# Fitting an antibody to the strands and loops of a cupin

How do you grip a surface where oily side chains sit among charges and exposed backbone? The first call for close packing, while the others need polar partners in the right places. That is the problem posed by this site on a cupin domain-containing protein from Colwelliaceae, and the binder is an antibody Fv. All structures and outcomes here come from computation, not from experiment.

Target sequence: MSAIRLAPGASIADHIRYEEEVVFVHQGTLIMTVDGQQVELTKGDNFSTPINAVRSFSNHGEQDAMAYITRRTNSPKKPSFI

Starting design: VH: EVQLVESGGGLVQPGGSLRLSCAASEFTVGLYRMSWVRQAPGKGLEWVSVIRINGNTEYADSVKGRFTISRDNSKNTLYLQMNSLRAEDTGVYYCAREHNTSFDYWGQGTLVTVSS VL: DIQMTQSPSSLSASVGDRVTITCQASQDIEDFLNWYQQKPGKAPKLLIFDGDHPKTGVPSRFSASGSGTDFTFTISSLQPEDIATYYCHQGFISPSTFGQGTRLEIK

Modelled complex:
């Protein structure tokens, strides 16, 4: 399980993961773009992204966006950033 | 081998403008994220701007609204338009290719001096 | 912005010494940490990516380790040509940020 924290205005660039991921937001507002479709997640929301999807994360809010990420594997591959 | 060659640096007064160019060879500029990274004399490295494969751009807060990154895929060239230059913009400007999250190739840099 | 703090800011060592430089990120960046060498008057050169992966052609005396927030770069036996400033860098979370650099000199 990984944790991410995005300060206001921070982002993670488009990338491909080779495992299904579940994102659980526990603070703030996290914007995900998944294969061109934008999803807004807030505290208590979760979202599953399929393998091979192009995804990115951003925070357009005024507080930190904080989330846990789990992957369906014991040995995740390195992602490919675009 | 991959090469990046910057040009367009020089001496300019505060408030002036410069346009930097970075000619790339042995790879296609539009297929990579491309960045400008600068270094003030005697100081460390500071990321300035990126243009992504899809054309989206990002800028360091210190240059937002004054600098514009662009590319011309037909000339395989990256650009940085610098307007409203300030003394603190003085430094060597490197163009760098990004693969995944690292800068795997750098040019030799071009010097920009902003002095009154 | 993610702050990257290198330690030490400078050091002098003798040829053959083991040299260790550390880099601390202000938050978890997984293993998306890179190390660059910049010789005087030259552009930076990527040595190590993804925390511990040496780029092709990098001498075996250069290595690195770490993940999360704490990262270490090591030169196992210092050579005269290793005089340079070394930078850590994260490209995981925008804006991309560098450590302040570690200036390495030979005694």

Heavy-chain residues carry the prefix H:, light-chain residues carry L:, and unprefixed residues belong to the target. Numbering is sequential along each chain. Every mutant is built on, and compared with, the best design so far.

## H:p.Arg33Gly, L:p.Phe92Pro and L:p.Ser94Tyr

H:Arg33 in CDR-H1 rests on Ile82. In CDR-L3, L:Phe92 packs against Ile12 and Phe81, and L:Ser94 pairs backbone to backbone with Ser11. With all three swapped, predicted binding is about the same, and the starting design stays.

H:Gly33 has no steady contact. L:Pro92 keeps Phe81 and gains a backbone hydrogen bond with Ala13, while L:Tyr94 keeps the Ser11 pairing and leans on Ala13. Elsewhere, H:Arg52 and H:Asn54 engage Asp14, but L:Ile93 leaves Leu6 and Ile12. Gains and losses may cancel.

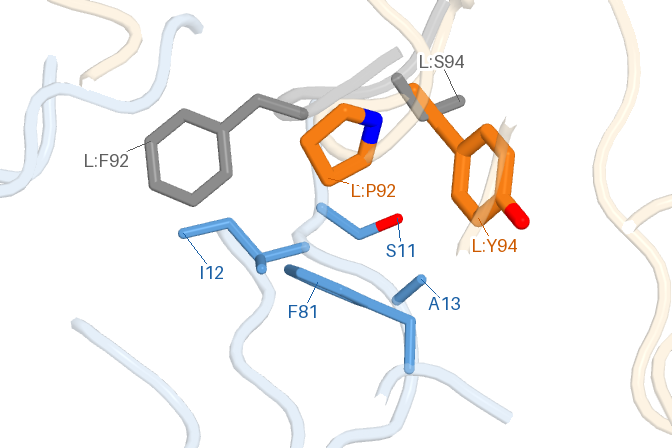
L:p.Phe92Pro and L:p.Ser94Tyr near Ser11, Ile12, Ala13 and Phe81, with old side chains gray, new ones orange and target residues blue. Throughout, dashed lines are the polar contacts of just the one model drawn; the text goes by what most predictions agree on, which may be fewer bonds.

## H:p.Asn54Arg

H:Asn54 in CDR-H2 only grazes Asp14. Arginine leaves predicted binding essentially unchanged and is not kept. It does form a salt bridge with Asp14, but the cost of shedding water from both charges may offset the attraction.

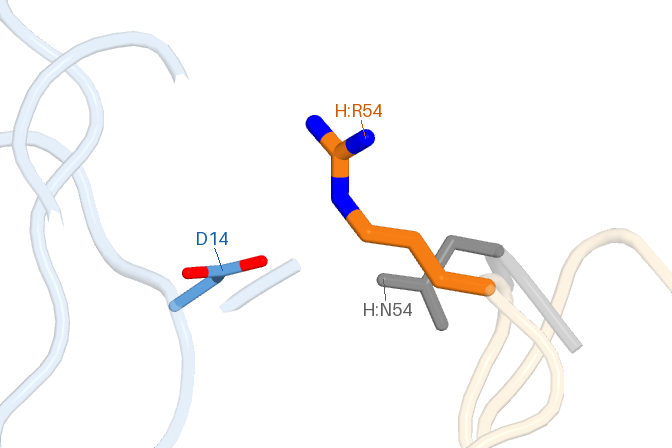
H:p.Asn54Arg beside Asp14.

## H:p.Arg52Tyr, H:p.Asn56Lys and L:p.Phe32His

In CDR-H2, H:Arg52 lies against Ala13 and H:Asn56 has no lasting contact. L:Phe32 in CDR-L1 packs on Pro79 and Phe81. The trio is predicted to strengthen binding, and this mutant becomes the best design so far.

H:Tyr52 still covers Ala13, H:Lys56 remains unengaged, and L:His32 touches Phe81. A ring may suit alanine's methyl group better than a charged side chain does, but the contacts offer no clear explanation, and no single swap can take the credit.

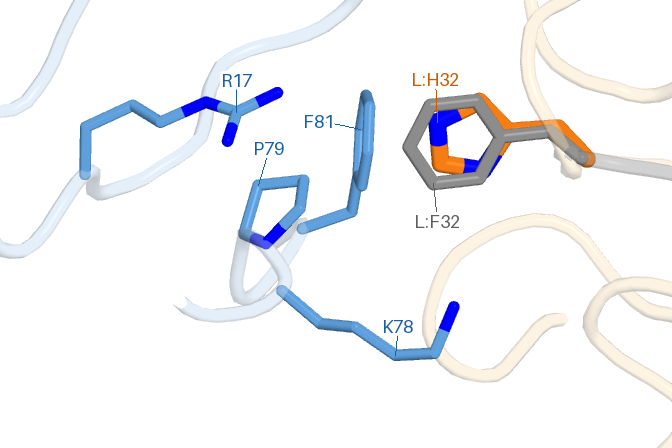
L:p.Phe32His with Arg17, Lys78, Pro79 and Phe81.

## H:p.Asn100Asp

H:Asn100 in CDR-H3 hydrogen-bonds to the backbone of Phe81. With aspartate, predicted binding is stronger, and the swap is carried forward.

The hydrogen bond persists. Aspartate has nearly the same shape as asparagine, so its charge is the likely difference: it may accept that bond more strongly, or suit the neighborhood of Lys78.

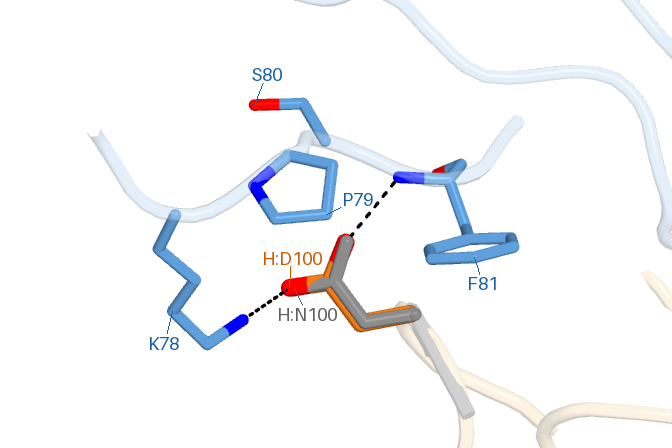
H:p.Asn100Asp beside Lys78, Pro79, Ser80 and Phe81.

## L:p.Asp50Ser

L:Asp50 in CDR-L2 sits against Lys78. Serine is predicted to weaken binding greatly, so aspartate stays. The shorter, neutral side chain hardly reaches Lys78, and probably gives up both close contact and electrostatic attraction.

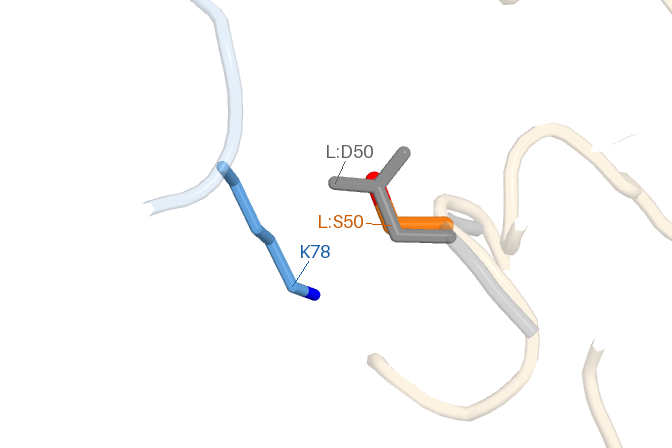
L:p.Asp50Ser next to Lys78.

## L:p.Phe92Trp, L:p.Ile93Lys and L:p.Ser94Ala

L:Phe92 contacts Ile12 and Phe81, L:Ile93 contacts Leu6 and Ile12, and L:Ser94 pairs with the Ser11 backbone. Predicted binding is much weaker after these swaps, and the mutant is dropped.

It has no reliable modelled pose, so its contacts cannot be read. A lysine charge pressed against Leu6 and Ile12 is a plausible cause, though this mutant cannot separate the three changes.

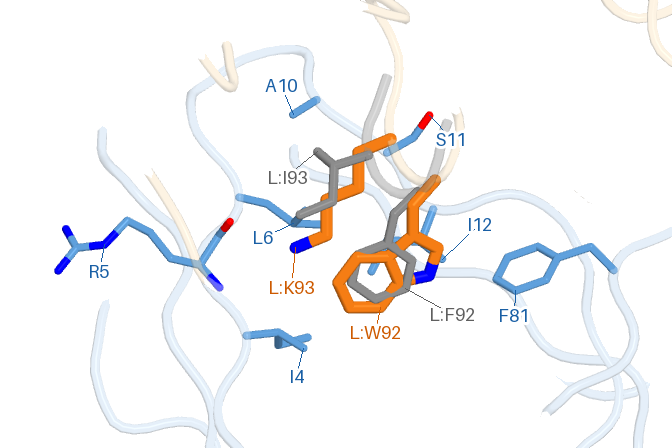
L:p.Ile93Lys and L:p.Phe92Trp, overlaid on the earlier design's pose, with Ile4, Arg5, Leu6, Ala10, Ser11, Ile12 and Phe81.

## H:p.Asp100Ile

H:Asp100 holds the Phe81 backbone through a hydrogen bond. Isoleucine makes predicted binding far weaker and is discarded.

H:Ile100 packs on Phe81, but its side chain cannot hydrogen-bond, and H:Arg33 also loses a bond to the Ile82 backbone. Nonpolar contact seems a poor substitute for a polar partner here.

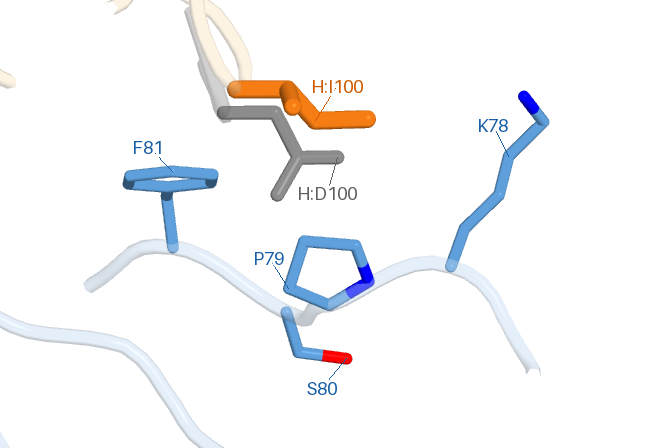
H:p.Asp100Ile alongside Lys78, Pro79, Ser80 and Phe81.

## L:p.Phe92Trp

L:Phe92 lies against Ile12 and Phe81. Tryptophan on its own is predicted to strengthen binding, and it joins the best design so far.

The larger ring keeps both partners and reaches Ile4 and His15, probably filling the space better. H:Arg33 now packs on Phe81, L:Asp28 bonds to the Ala3 backbone, and L:Glu30 bonds to Ser2. The earlier CDR-L3 loss therefore points to L:Lys93, L:Ala94 or the combination.

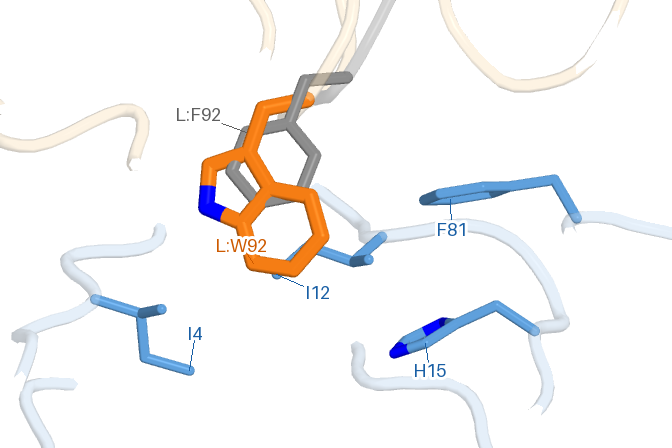
L:p.Phe92Trp among Ile4, Ile12, His15 and Phe81.

## H:p.Asp100Ile, H:p.Thr101Phe and L:p.Ile93Leu

H:Asp100 now both bonds to and packs on Phe81, which H:Thr101 also touches. L:Ile93 rests on Leu6 and Ile12. Together the swaps weaken predicted binding sharply, and none is kept.

No trustworthy pose emerges. H:Ile100 was costly alone and may be enough to explain this, leaving the other two swaps unjudged.

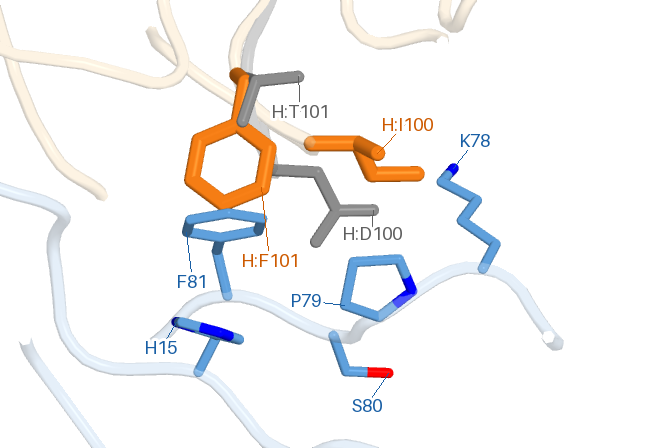
H:p.Asp100Ile and H:p.Thr101Phe, overlaid on the earlier design's pose, with His15, Lys78, Pro79, Ser80 and Phe81.

## H:p.Arg33Pro, H:p.Asp100Asn and L:p.Ser94Gln

H:Arg33 and H:Asp100 both pack on Phe81, the latter also bonding to its backbone, while L:Ser94 hydrogen-bonds to the backbone and side chain of Ser11. Predicted binding is weaker, so the best design so far stands.

H:Pro33 merely brushes Ile82, H:Asn100 retains only its hydrogen bond, and L:Gln94 only the backbone pairing. H:Asn54 gains a bond to Asp14, but CDR-L1 loses its bonds to Ser2 and Ala3 and its packing on Arg5. Undoing the aspartate swap probably contributes, though the blame cannot be divided.

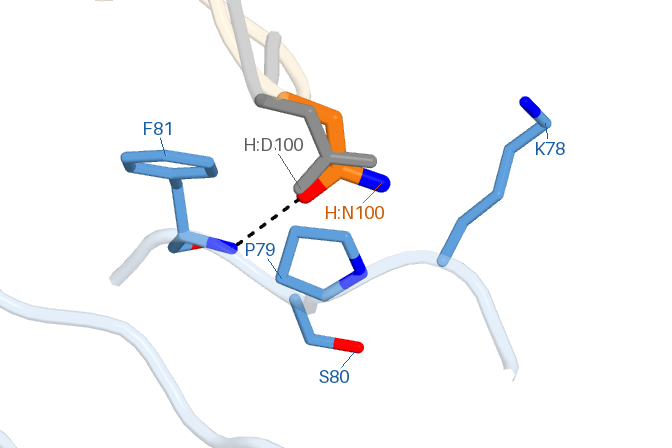
H:p.Asp100Asn near Lys78, Pro79, Ser80 and Phe81.

## H:p.Arg33Ile

H:Arg33 leans on Phe81. Isoleucine is predicted to weaken binding substantially, and arginine remains.

H:Ile33 touches Phe81 and Ile82, but the pose shifts: H:Asp100 stops packing on Phe81, and the CDR-L1 bonds to Ser2 and Ala3 disappear. Since glycine was tolerated in an earlier combination, the trouble may be isoleucine's branched shape as much as the missing arginine.

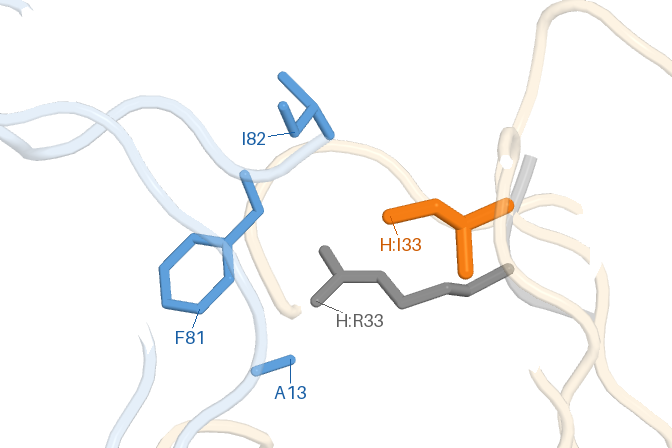
H:p.Arg33Ile with Ala13, Phe81 and Ile82.

## H:p.Asp100Tyr

H:Asp100 sits against Phe81 and bonds to its backbone. With tyrosine, predicted binding is far weaker, and the swap is set aside.

The ring makes only glancing contact with Pro79 and Phe81, and the hydrogen bond is gone. Taken together, the variants here suggest a need for a compact polar group, preferably negative.

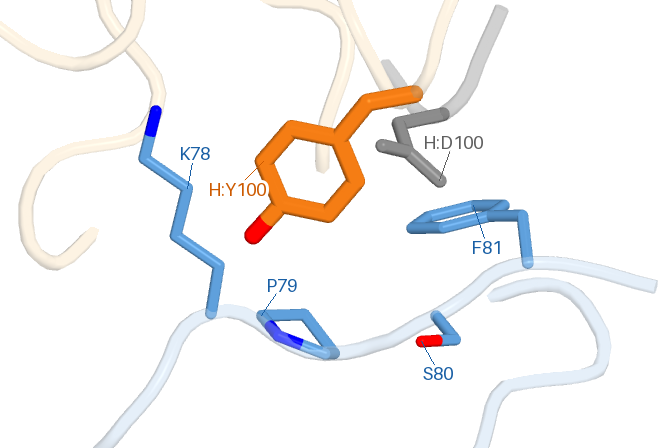
H:p.Asp100Tyr by Lys78, Pro79, Ser80 and Phe81.

## H:p.Ile53Leu

H:Ile53 in CDR-H2 packs against Ile82. Its isomer leucine weakens predicted binding and is not adopted.

H:Leu53 still touches Ile82, yet CDR-L1 lets go of Ser2 and Ala3. The local contact does not explain this; different branching may nudge how the whole Fv sits.

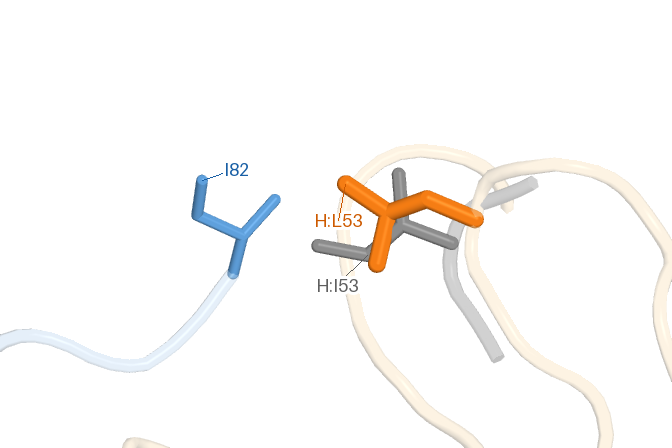
H:p.Ile53Leu against Ile82.

## H:p.Leu31Asp, H:p.Asn54Arg and H:p.Glu58Tyr

H:Leu31 in CDR-H1 and H:Asn54 have no steady partners, while H:Glu58 in CDR-H2 hydrogen-bonds to Ser11. Predicted binding is stronger, and all three swaps are carried forward.

H:Asp31 makes no steady contact, H:Arg54 forms a salt bridge with Asp14, and H:Tyr58 packs on Ser11. L:Glu30 loses a salt bridge with Arg17, and L:Trp92 leaves His15. H:Arg54 alone made no difference in an earlier background, so the tyrosine or the combination may matter, but neither is established.

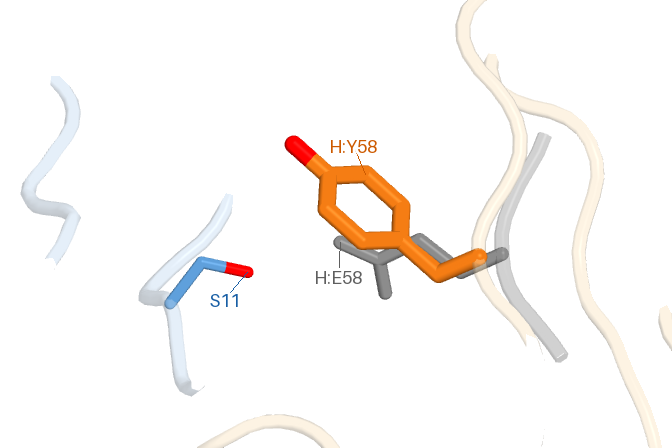
H:p.Glu58Tyr beside Ser11.

## L:p.Lys55Phe

L:Lys55 in CDR-L2 has no regular contact with the target. Phenylalanine leaves predicted binding about level, so lysine stays. The ring finds no partner either, presumably because this position lies outside the interface.

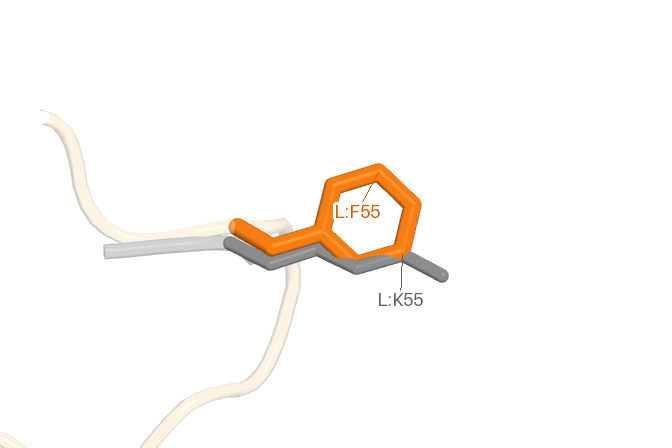
L:p.Lys55Phe, with no target residue close enough to be drawn.

## L:p.Glu30Ile

L:Glu30 in CDR-L1 packs on Ser2, hydrogen-bonds to it and forms a salt bridge with Arg71. Isoleucine is predicted to weaken binding severely and is not retained.

L:Ile30 has no steady contact, and H:Arg33 and H:Asp100 both stop packing on Phe81. The carboxylate probably anchors this edge and steadies the wider interface.

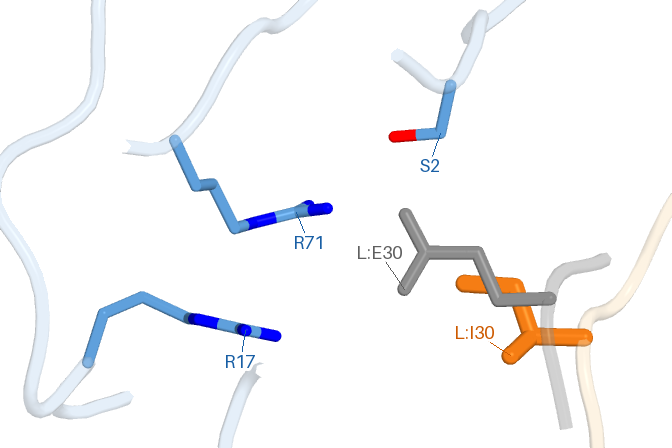
L:p.Glu30Ile with Ser2, Arg17 and Arg71.

## The resulting design

The best design overall carries H:p.Leu31Asp, H:p.Arg52Tyr, H:p.Asn54Arg, H:p.Asn56Lys, H:p.Glu58Tyr, H:p.Asn100Asp, L:p.Phe32His and L:p.Phe92Trp. Its predicted binding is far stronger than that of the starting design, and its interface is modelled with confidence.

Final design: VH: EVQLVESGGGLVQPGGSLRLSCAASEFTVGDYRMSWVRQAPGKGLEWVSVIYIRGKTYYADSVKGRFTISRDNSKNTLYLQMNSLRAEDTGVYYCAREHDTSFDYWGQGTLVTVSS VL: DIQMTQSPSSLSASVGDRVTITCQASQDIEDHLNWYQQKPGKAPKLLIFDGDHPKTGVPSRFSASGSGTDFTFTISSLQPEDIATYYCHQGWISPSTFGQGTRLEIK

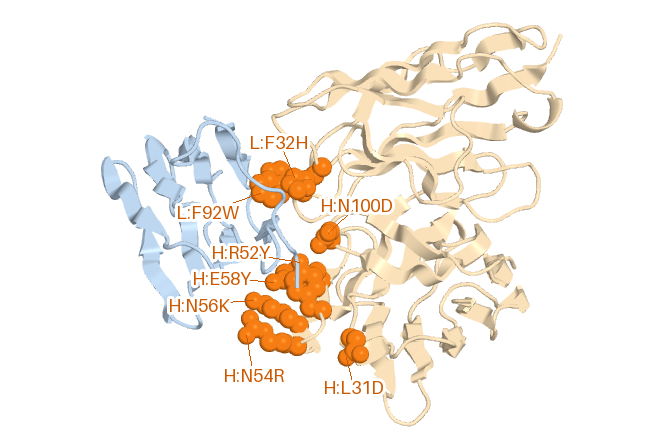
The whole final complex, with the target pale blue, the binder pale orange and side chains that differ from the start as orange spheres.

## What this target wants

The predictions favor a packed center with acidic anchors around it. At the center, L:Trp92 supplies a large aromatic ring for Ile4, Ile12 and Phe81. Beside it, L:Ile93 covers Leu6 and Ile12, and L:Ser94 pairs with the Ser11 backbone. H:Arg33, H:Thr101 and L:His32 also surround Phe81, and H:Ile53 suits Ile82 better than leucine does.

The favored anchors are H:Asp100 for the Phe81 backbone, L:Asp50 for its salt bridge with Lys78, and L:Glu30 for Ser2 and Arg71. H:Tyr52 on Ala13, H:Tyr58 on Ser11 and H:Arg54 opposite Asp14 complete the modelled interface, though they are supported only as parts of combinations.

The predictions argue against trading those anchors for hydrophobic, bulky or shorter neutral side chains, against isoleucine at H:33 and, less certainly, against a positive charge at L:93. Hydrophobic bulk appears to pay here when it extends existing packing without removing a polar partner the target needs.